Researcher: The target is an Hpt domain-containing protein from Calditrichota, with this sequence: MADKLLDYNDALERLGGDEEFLNELLEELLGQVDENLSQIEQALKSQDYENLKSLAHSLKGASANLNVTRMATHFMELEKRGSEHNIAGADDLLQRVKTDRDELAAFLQRN

The starting design is an antibody Fv: VH: QVQLVQSGAEVKKPGSSVKVSCKASGGSIYYVAVHWVRQAPGQGLEWIGRILLLLGLINYNQKFKGRATITADKSTSTAYMELSSLRSEDTAVYYCARSQGRNRKVLKYWGQGTLVTVSS VL: QIQLTQSPSSLSASVGDRVTITCSASSSVKYIYWYQQKPGKAPKAWIYYTSNLQSGVPSRFSGSGSGTDYTLTISSLQPEDFATYYCQQTDKFPWTFGGGTKVEIK

Computed backbone of the complex, before any changes:
């Protein structure tokens, strides 16, 4: 569903129930997002479509592998903008990713 | 017990490439990152990069971007680091290292090191 | 990238001395990790999350600090403690190490 950020229980089952391991992987994902968001912003400003496509593709894959499905979808849309050489709506997508990132961070802090 | 066994020492000419292997036993390389760290003679530790196969993430120290390539083979539990366009300042002991379990930021397991000497 | 500056780069001390090693980060970090290395050997994980001793590390070792300033202290130096100590940050890639502090017999 578009509103569900993360299917935590399904990801946990795939990792054999190791909650501490899953939480660390989600923390690593957050770190990767934070580092690459600044690079995506720079790619948008410079219209570096190949770098935008490449960064978004990597983060889409990492997000999807941890069942952070909403964020993966937003990175997929950013990847599409890179592929099409068209930044229409990319600022809004970047803001949605920042919101997804903040929500994931808040989820991990409750643990 | 986790063991990391690296390939043997290499002597290389400037401009060539080296590929160092790191075979893990007693633990998986799929669920934890494998890191590469080097140490030039008489010098400190320098992080080269890491690979985390589970997430498909590879991160490089920008100093080595374009020259370093890190890969891994889940089926053989072996990680690789290739460094191209070698220079004399690349002479170093190259280590692979990985974390243990819940302390994913701590490099607890280290290979024995691989000396790479670059000389004309 | 986050630069770590260790001080001193080397020191000479006698068995029984109190030794303090500092690690200063160019920007705030959440934790510092410490490694011990003896000649010809790979580094050993020593202290994690700033102050937690790895299993098997003697209680005479301690770590402290926050923000940009961190220390490793040996309360009463022993013969087996003569080694080089490195601090490390893991807040941002590239992970970086301090330049090392060589602790030698006086």
């Amino acid at each position: 569903m578009a509103d569900k950020l993360l299917d935590y229980n399904d990801a946990l089952e795939r990792l054999g129930g190791d909650e501490e391991f899953l939480n660390e992987l989600l923390e690593e994902l957050l770190g990767q997002v934070d580092e690459n968001l600044s690079q995506i912003e720079q790619a948008l400003k410079s219209q570096d479509y190949e770098n935008l496509k490449s960064l978004a593709h990597s983060l889409k894959g990492a997000s999807a592998n941890l069942n952070v499905t909403r964020m993966a979808t937003h990175f997929m849309e950013l990847e599409k903008r890179g592929s099409e050489h068209n930044i229409a709506g990319a600022d809004d997508l970047l803001q949605r990713v920042k919101t997804d990132r903040d929500e994931l961070a808040a989820f991990l802090q409750r643990n | 017990q986790v063991q990391l066994v690296q390939s043997g020492a290499e002597v290389k000419k400037p401009g060539s490439s080296v590929k160092v292997s790191c075979k893990a036993s007693g633990g998986s390389i799929y669920y934890v990152a494998v890191h590469w760290v080097r140490q030039a003679p008489g010098q400190g530790l320098e992080w080269i990069g890491r690979i985390l196969l589970l997430l498909g993430l590879i991160n490089y120290n920008q100093k080595f971007k374009g020259r370093a390539t890190i890969t891994a083979d889940k089926s053989t539990s072996t990680a690789y680091m290739e460094l191209s366009s070698l220079r004399s300042e690349d002479t170093a002991v190259y280590y692979c290292a990985r974390s243990q379990g819940r302390n994913r930021k701590v490099l607890k397991y280290w290979g024995q090191g691989t000396l790479v000497t670059v000389s004309s | 990238q986050i630069q770590l500056t260790q001080s001193p780069s080397s020191l000479s001390a006698s068995v029984g001395d109190r030794v303090t090693i500092t690690c200063s980060a160019s920007s705030s970090v959440k934790y510092i990790y410490w490694y011990q290395q003896k000649p010809g050997k790979a580094p050993k994980a020593w202290i994690y999350y700033t102050s937690n001793l790895q299993s098997g590390v003697p209680s005479r070792f301690s770590g402290s600090g926050s923000g940009t300033d961190y220390t490793l202290t040996i309360s009463s130096l022993q013969p087996e403690d003569f080694a080089t100590y490195y601090c490390q940050q893991t807040d941002k890639f590239p992970w970086t190490f301090g330049g090392g502090t060589k602790v030698e017999i006086k």

How does it sit on the target?

Modeller: Every structure and binding outcome here is computed, not measured. Binder residues carry HC or LC, for heavy or light chain, and are numbered sequentially along each chain; all others are the target's.

The Fv meets a largely helical surface. In CDR-H2, HC L54, HC L55 and HC L57 rest against target L25, L66 and A62 respectively, while HC R50 forms a salt bridge with E28 and HC N59 hydrogen-bonds to Q32. HC Y31 in CDR-H1 covers L15 and F21. In CDR-H3, HC R102 pairs with D18 and E20, and HC R104 lies against F21 and E24. This is our first reference, and any design that improves on the reference takes its place.

Researcher: Is the Fv a worse binder after HC Q100R?

Modeller: No, it is predicted to bind about the same. This CDR-H3 glutamine has no steady target contact, and the arginine design gives no reliable pose to interpret.

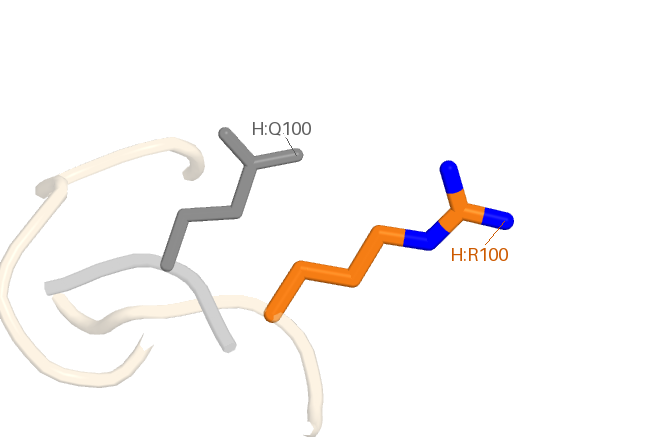
HC Q100R, with the old side chain gray and the new one orange; target residues, blue in other close-ups, are too distant to appear. The close-ups each come from a single predicted structure, whose polar contacts are dashed; the discussion ignores those that don't recur across predictions.

Researcher: How does HC R104N alter recognition of the target?

Modeller: Predicted recognition is essentially unchanged, so the reference stays. Asparagine still touches F21 and E24 and adds a backbone hydrogen bond with E24. LC Y49 also bonds to E24, but HC L57 loses A62, so gains and losses may cancel.

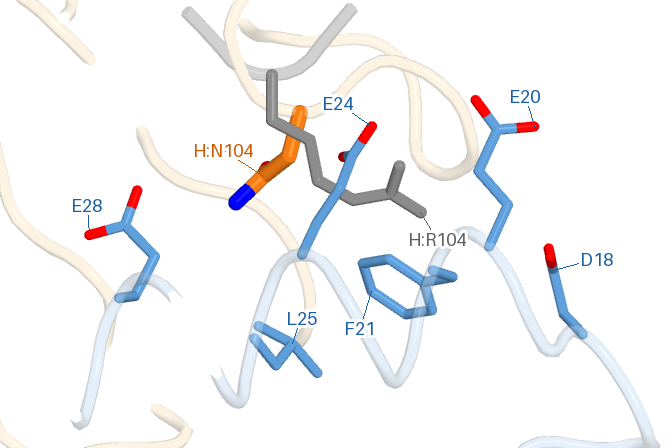
HC R104N beside target F21, E24 and E28.

Researcher: What happens to binding with HC R50Y?

Modeller: Predicted binding deteriorates. No dependable pose emerges, but neutral tyrosine cannot reproduce arginine's salt bridge with E28, a plausible cause.

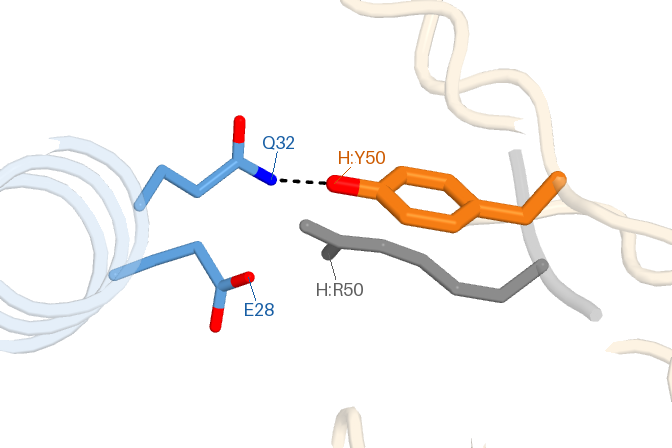
HC R50Y near target E28 and Q32.

Researcher: True or false: HC L55M makes a weaker binder.

Modeller: True, it is predicted to be weaker. Leucine sits against L66, whereas methionine's placement is uncertain. Both are hydrophobic, so side-chain shape may matter here.

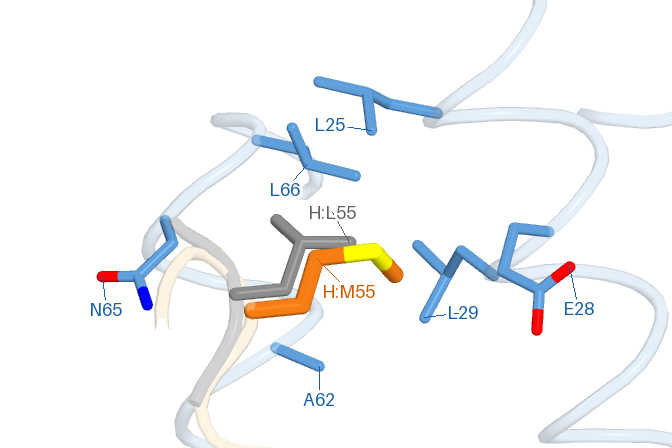
HC L55M among target L25, A62, N65 and L66.

Researcher: Say we introduce HC R50A. Gain, loss, or no real change?

Modeller: A predicted loss. The pose is unsettled, but alanine, like tyrosine, removes the charge facing E28. With small and large neutral residues both faring worse, the salt bridge probably matters.

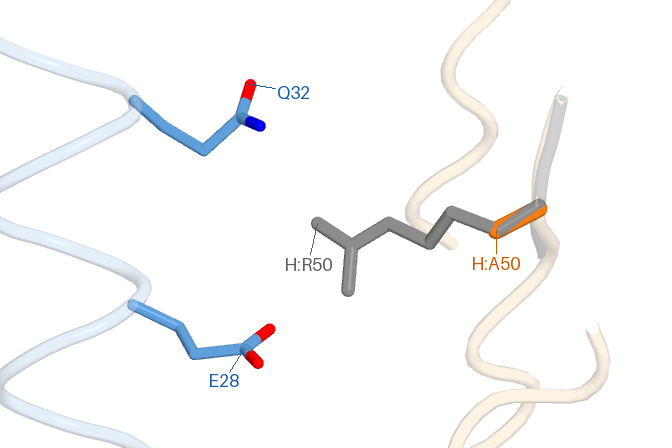
HC R50A laid onto the earlier design's pose, near target E28 and Q32.

Researcher: Does binding get worse or better with HC G101R?

Modeller: Far better, by prediction, and this design becomes the reference. Glycine has no persistent contact, while arginine reaches from CDR-H3 to form a salt bridge with D18, in a target loop, and lies against F21. Its charged tip and long aliphatic stem seem well suited to an acid beside an aromatic ring.

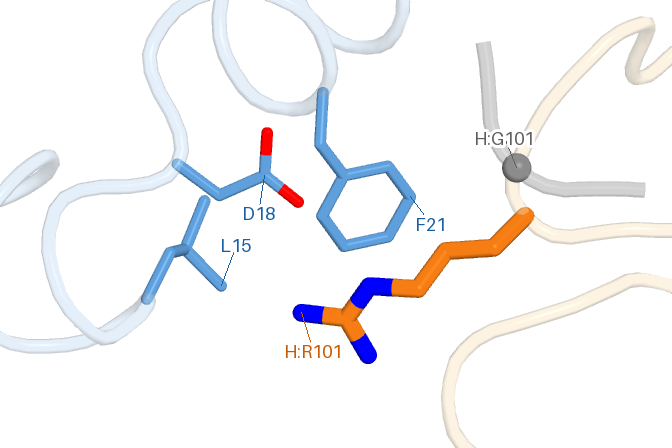
HC G101R with target L15, D18 and F21.

Researcher: Is the Fv a worse binder than this reference after HC L55V?

Modeller: Yes, it is predicted to bind far worse. Leucine here touches both A62 and L66. Shorter, beta-branched valine may fail to reach them, though there is no trustworthy pose to confirm that.

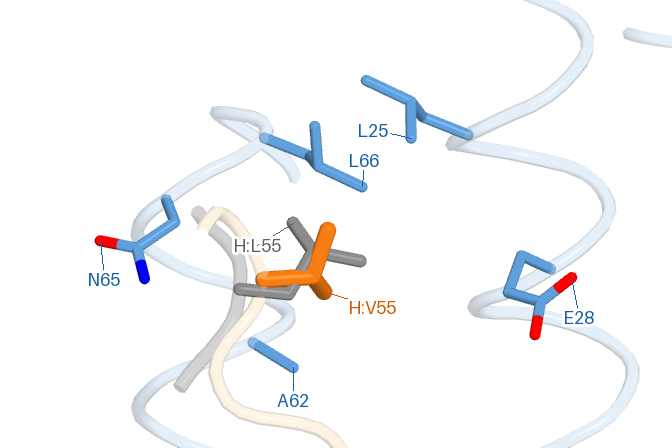
HC L55V near target L25, A62 and L66.

Researcher: How does HC L57I alter recognition?

Modeller: Modelled recognition worsens. Leucine spans Q32 and A62, but isoleucine keeps only Q32. Moving the branch toward the backbone appears to cost reach, and a new contact between HC L55 and E28 does not compensate.

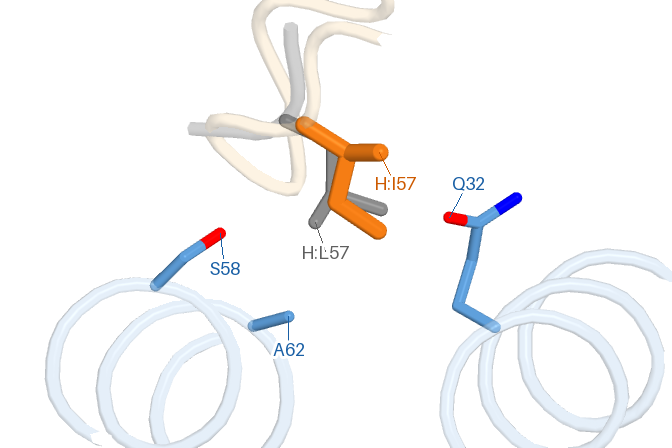
HC L57I with target Q32, S58 and A62.

Researcher: What happens when the binder carries HC L54I and HC R102Y?

Modeller: Predicted binding improves, and both replacements enter the reference. HC I54 retains leucine's contact with L25 and backbone hydrogen bond to N65. HC Y102 trades salt bridges with D18 and E20 for a hydrogen bond to D18 and packing against D18, E20 and F21. Elsewhere, HC L52 and HC L55 gain contact with E28, and LC F93 with E35. The ring may cover this patch better, but neither replacement can be credited alone.

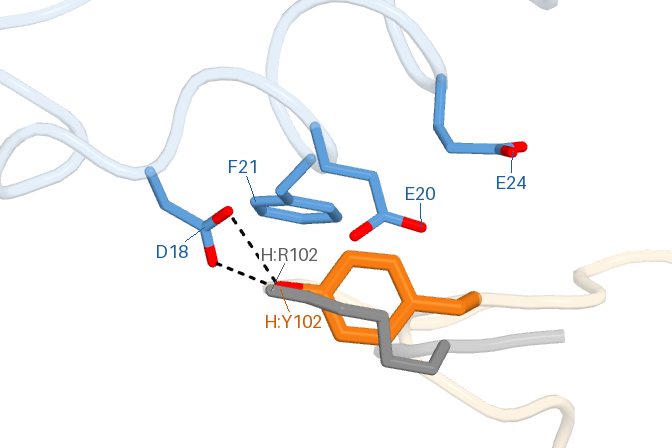
HC R102Y against target D18, E20, F21 and E24.

Researcher: True or false: HC L57A with HC Y102H weakens binding.

Modeller: True, computed binding weakens. Alanine loses A62 and only grazes Q32. Histidine keeps the D18 hydrogen bond without tyrosine's packing. Hydrogen bonds form from HC L55 to Q32 and HC R101 to L15, but disappear from HC N59 to Q32, HC R104 to E24 and LC F93 to E35. Reduced packing at either replaced position could be responsible.

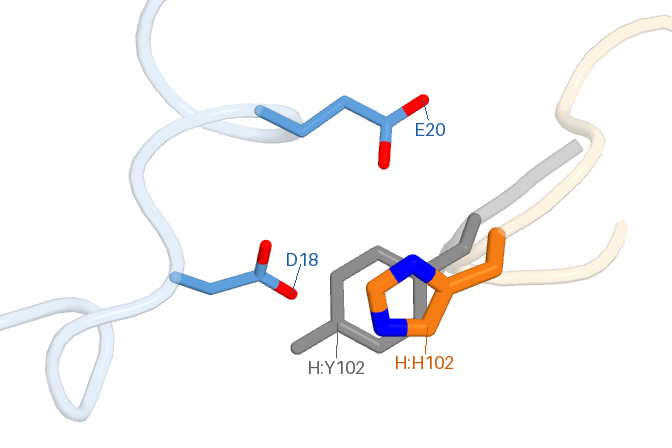
HC Y102H near target D18 and E20, with the old binder laid onto the new pose.

Researcher: Say we combine HC L57G and HC Y102R. Gain, loss, or no real change?

Modeller: A large predicted loss. Glycine gives up A62 and scarcely meets Q32, while arginine merely brushes E20 and E24 without recovering its earlier salt bridges. HC L55 picks up L29 and Q32, but HC N59 loses its bond to Q32, and HC R104 its E24 backbone bond and E28 packing. Both loops seem to loosen, and the blame cannot be divided.

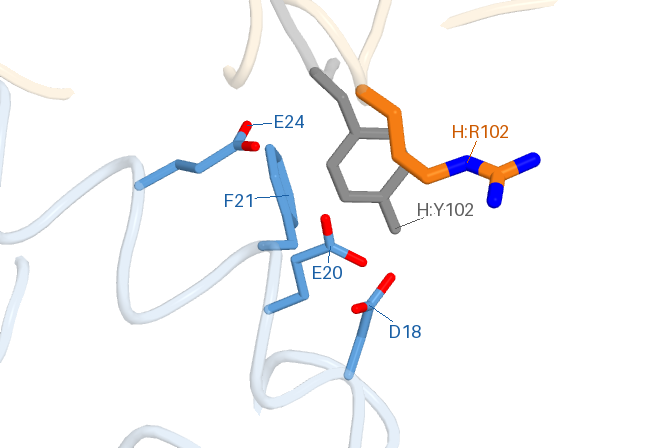
HC Y102R with target D18, E20, F21 and E24.

Researcher: Does binding get worse or better with HC R101M and LC F93Y?

Modeller: Worse, the predictions say. Methionine stays against F21 but forfeits the D18 salt bridge. In CDR-L3, tyrosine preserves phenylalanine's packing and backbone hydrogen bond with E35. The missing charge is the likelier cause, although it is not isolated.

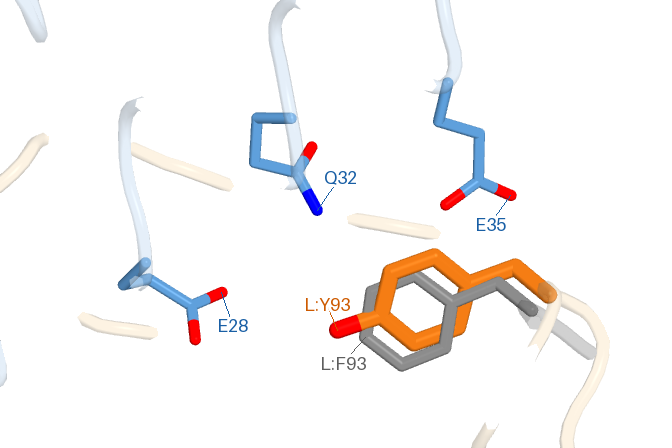
LC F93Y near target E28, Q32 and E35.

Researcher: Is the Fv a worse binder after HC L57Y and HC R104Q?

Modeller: Yes, it is expected to bind far worse. In the reference, HC L57 touches Q32 and A62, and HC R104 forms salt bridges with E24 and E28. This design cannot be placed with confidence, so contacts do not settle the cause.

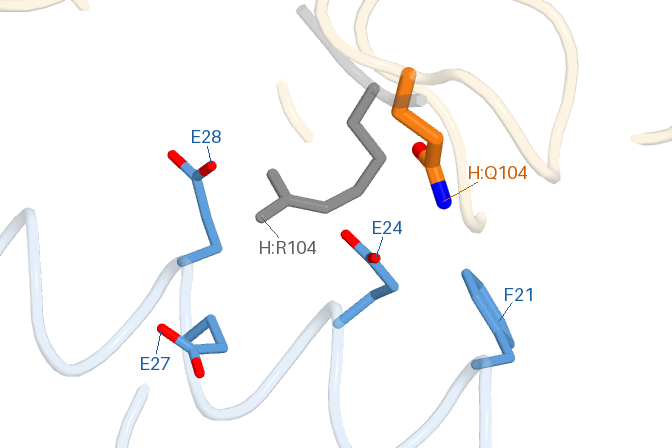
HC R104Q laid onto the earlier design's pose, near target F21, E24, E27 and E28.

Researcher: How does HC L57F alter recognition?

Modeller: Predicted recognition is about the same, and leucine stays. Phenylalanine keeps Q32 and A62 and adds E28, L29 and L59. There appears to be room for a ring, but touching more residues brings no clear benefit.

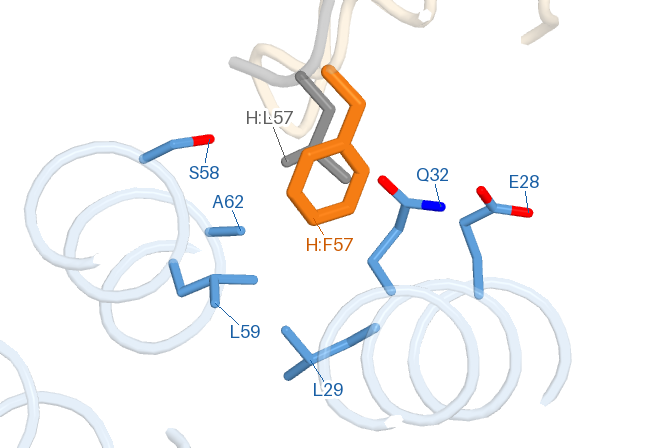
HC L57F among target E28, L29, Q32, L59 and A62.

Researcher: What happens with HC R101L and HC Y102H together?

Modeller: Predicted binding deteriorates sharply. Leucine retains F21 but cannot pair with D18. Histidine still bonds to D18 and touches E20 and F21, but no longer packs against D18, and HC R104 loses its bond to the E24 backbone. A weaker hold on D18 from both positions may explain the drop.

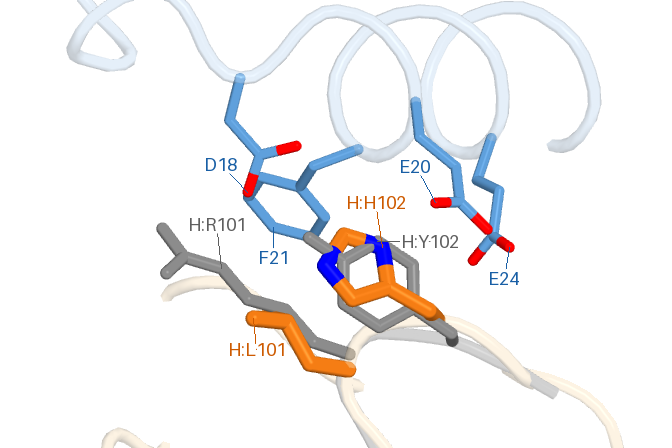
HC R101L and HC Y102H with target D18, E20, F21 and E24.

Researcher: True or false: HC R104N weakens the current reference.

Modeller: False, it is predicted to bind more strongly, and this design becomes the reference. Asparagine keeps contact with E24 while surrendering arginine's salt bridges, E28 packing and bond to the E24 backbone. Meanwhile, HC Y102 and HC N103 gain backbone hydrogen bonds with E24. The smaller residue may let this version of the loop settle better. The same replacement is neutral in the starting design, so its value seems to depend on the other replacements.

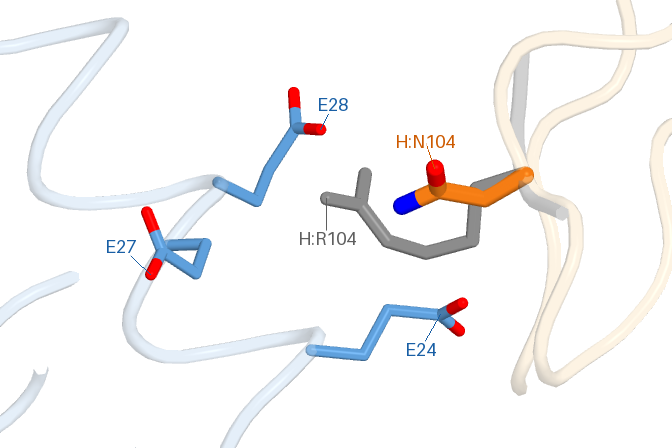
HC R104N beside target E24, E27 and E28.

Researcher: Which design ranks highest overall?

Modeller: The one carrying HC L54I, HC G101R, HC R102Y and HC R104N. It has a confidently modelled interface and is predicted to bind far better than the start. Its sequence is: VH: QVQLVQSGAEVKKPGSSVKVSCKASGGSIYYVAVHWVRQAPGQGLEWIGRILLILGLINYNQKFKGRATITADKSTSTAYMELSSLRSEDTAVYYCARSQRYNNKVLKYWGQGTLVTVSS VL: QIQLTQSPSSLSASVGDRVTITCSASSSVKYIYWYQQKPGKAPKAWIYYTSNLQSGVPSRFSGSGSGTDYTLTISSLQPEDFATYYCQQTDKFPWTFGGGTKVEIK

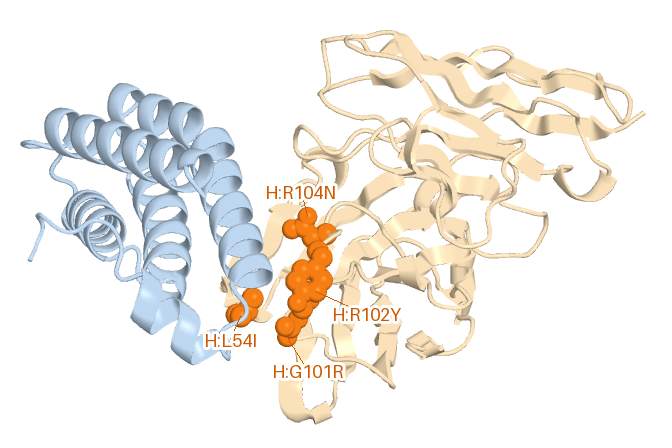
The final complex, with the target pale blue, the binder pale orange and side chains that differ from the start as orange spheres.

Researcher: What does this target want from a binder?

Modeller: The predictions favor CDR-H3 side chains that engage target D18 and F21 together: arginine at HC 101 and tyrosine at HC 102, the latter's gain seen only alongside HC I54. In that setting, they prefer asparagine at HC 104, with the neighbouring backbone bonding to E24.

In CDR-H2, they favor HC R50 opposite E28, an aliphatic residue at HC 54 against L25, leucine at HC 55 against A62 and L66, and leucine or phenylalanine at HC 57 spanning Q32 and A62. HC Y31, HC L52, HC N59 and LC F93 complete the modelled interface.

They argue against neutral residues at HC 50, methionine or valine at HC 55, and isoleucine at HC 57. On the less direct evidence of paired replacements, they also disfavor losing the charge at HC 101, histidine or arginine at HC 102, and alanine, glycine or tyrosine at HC 57.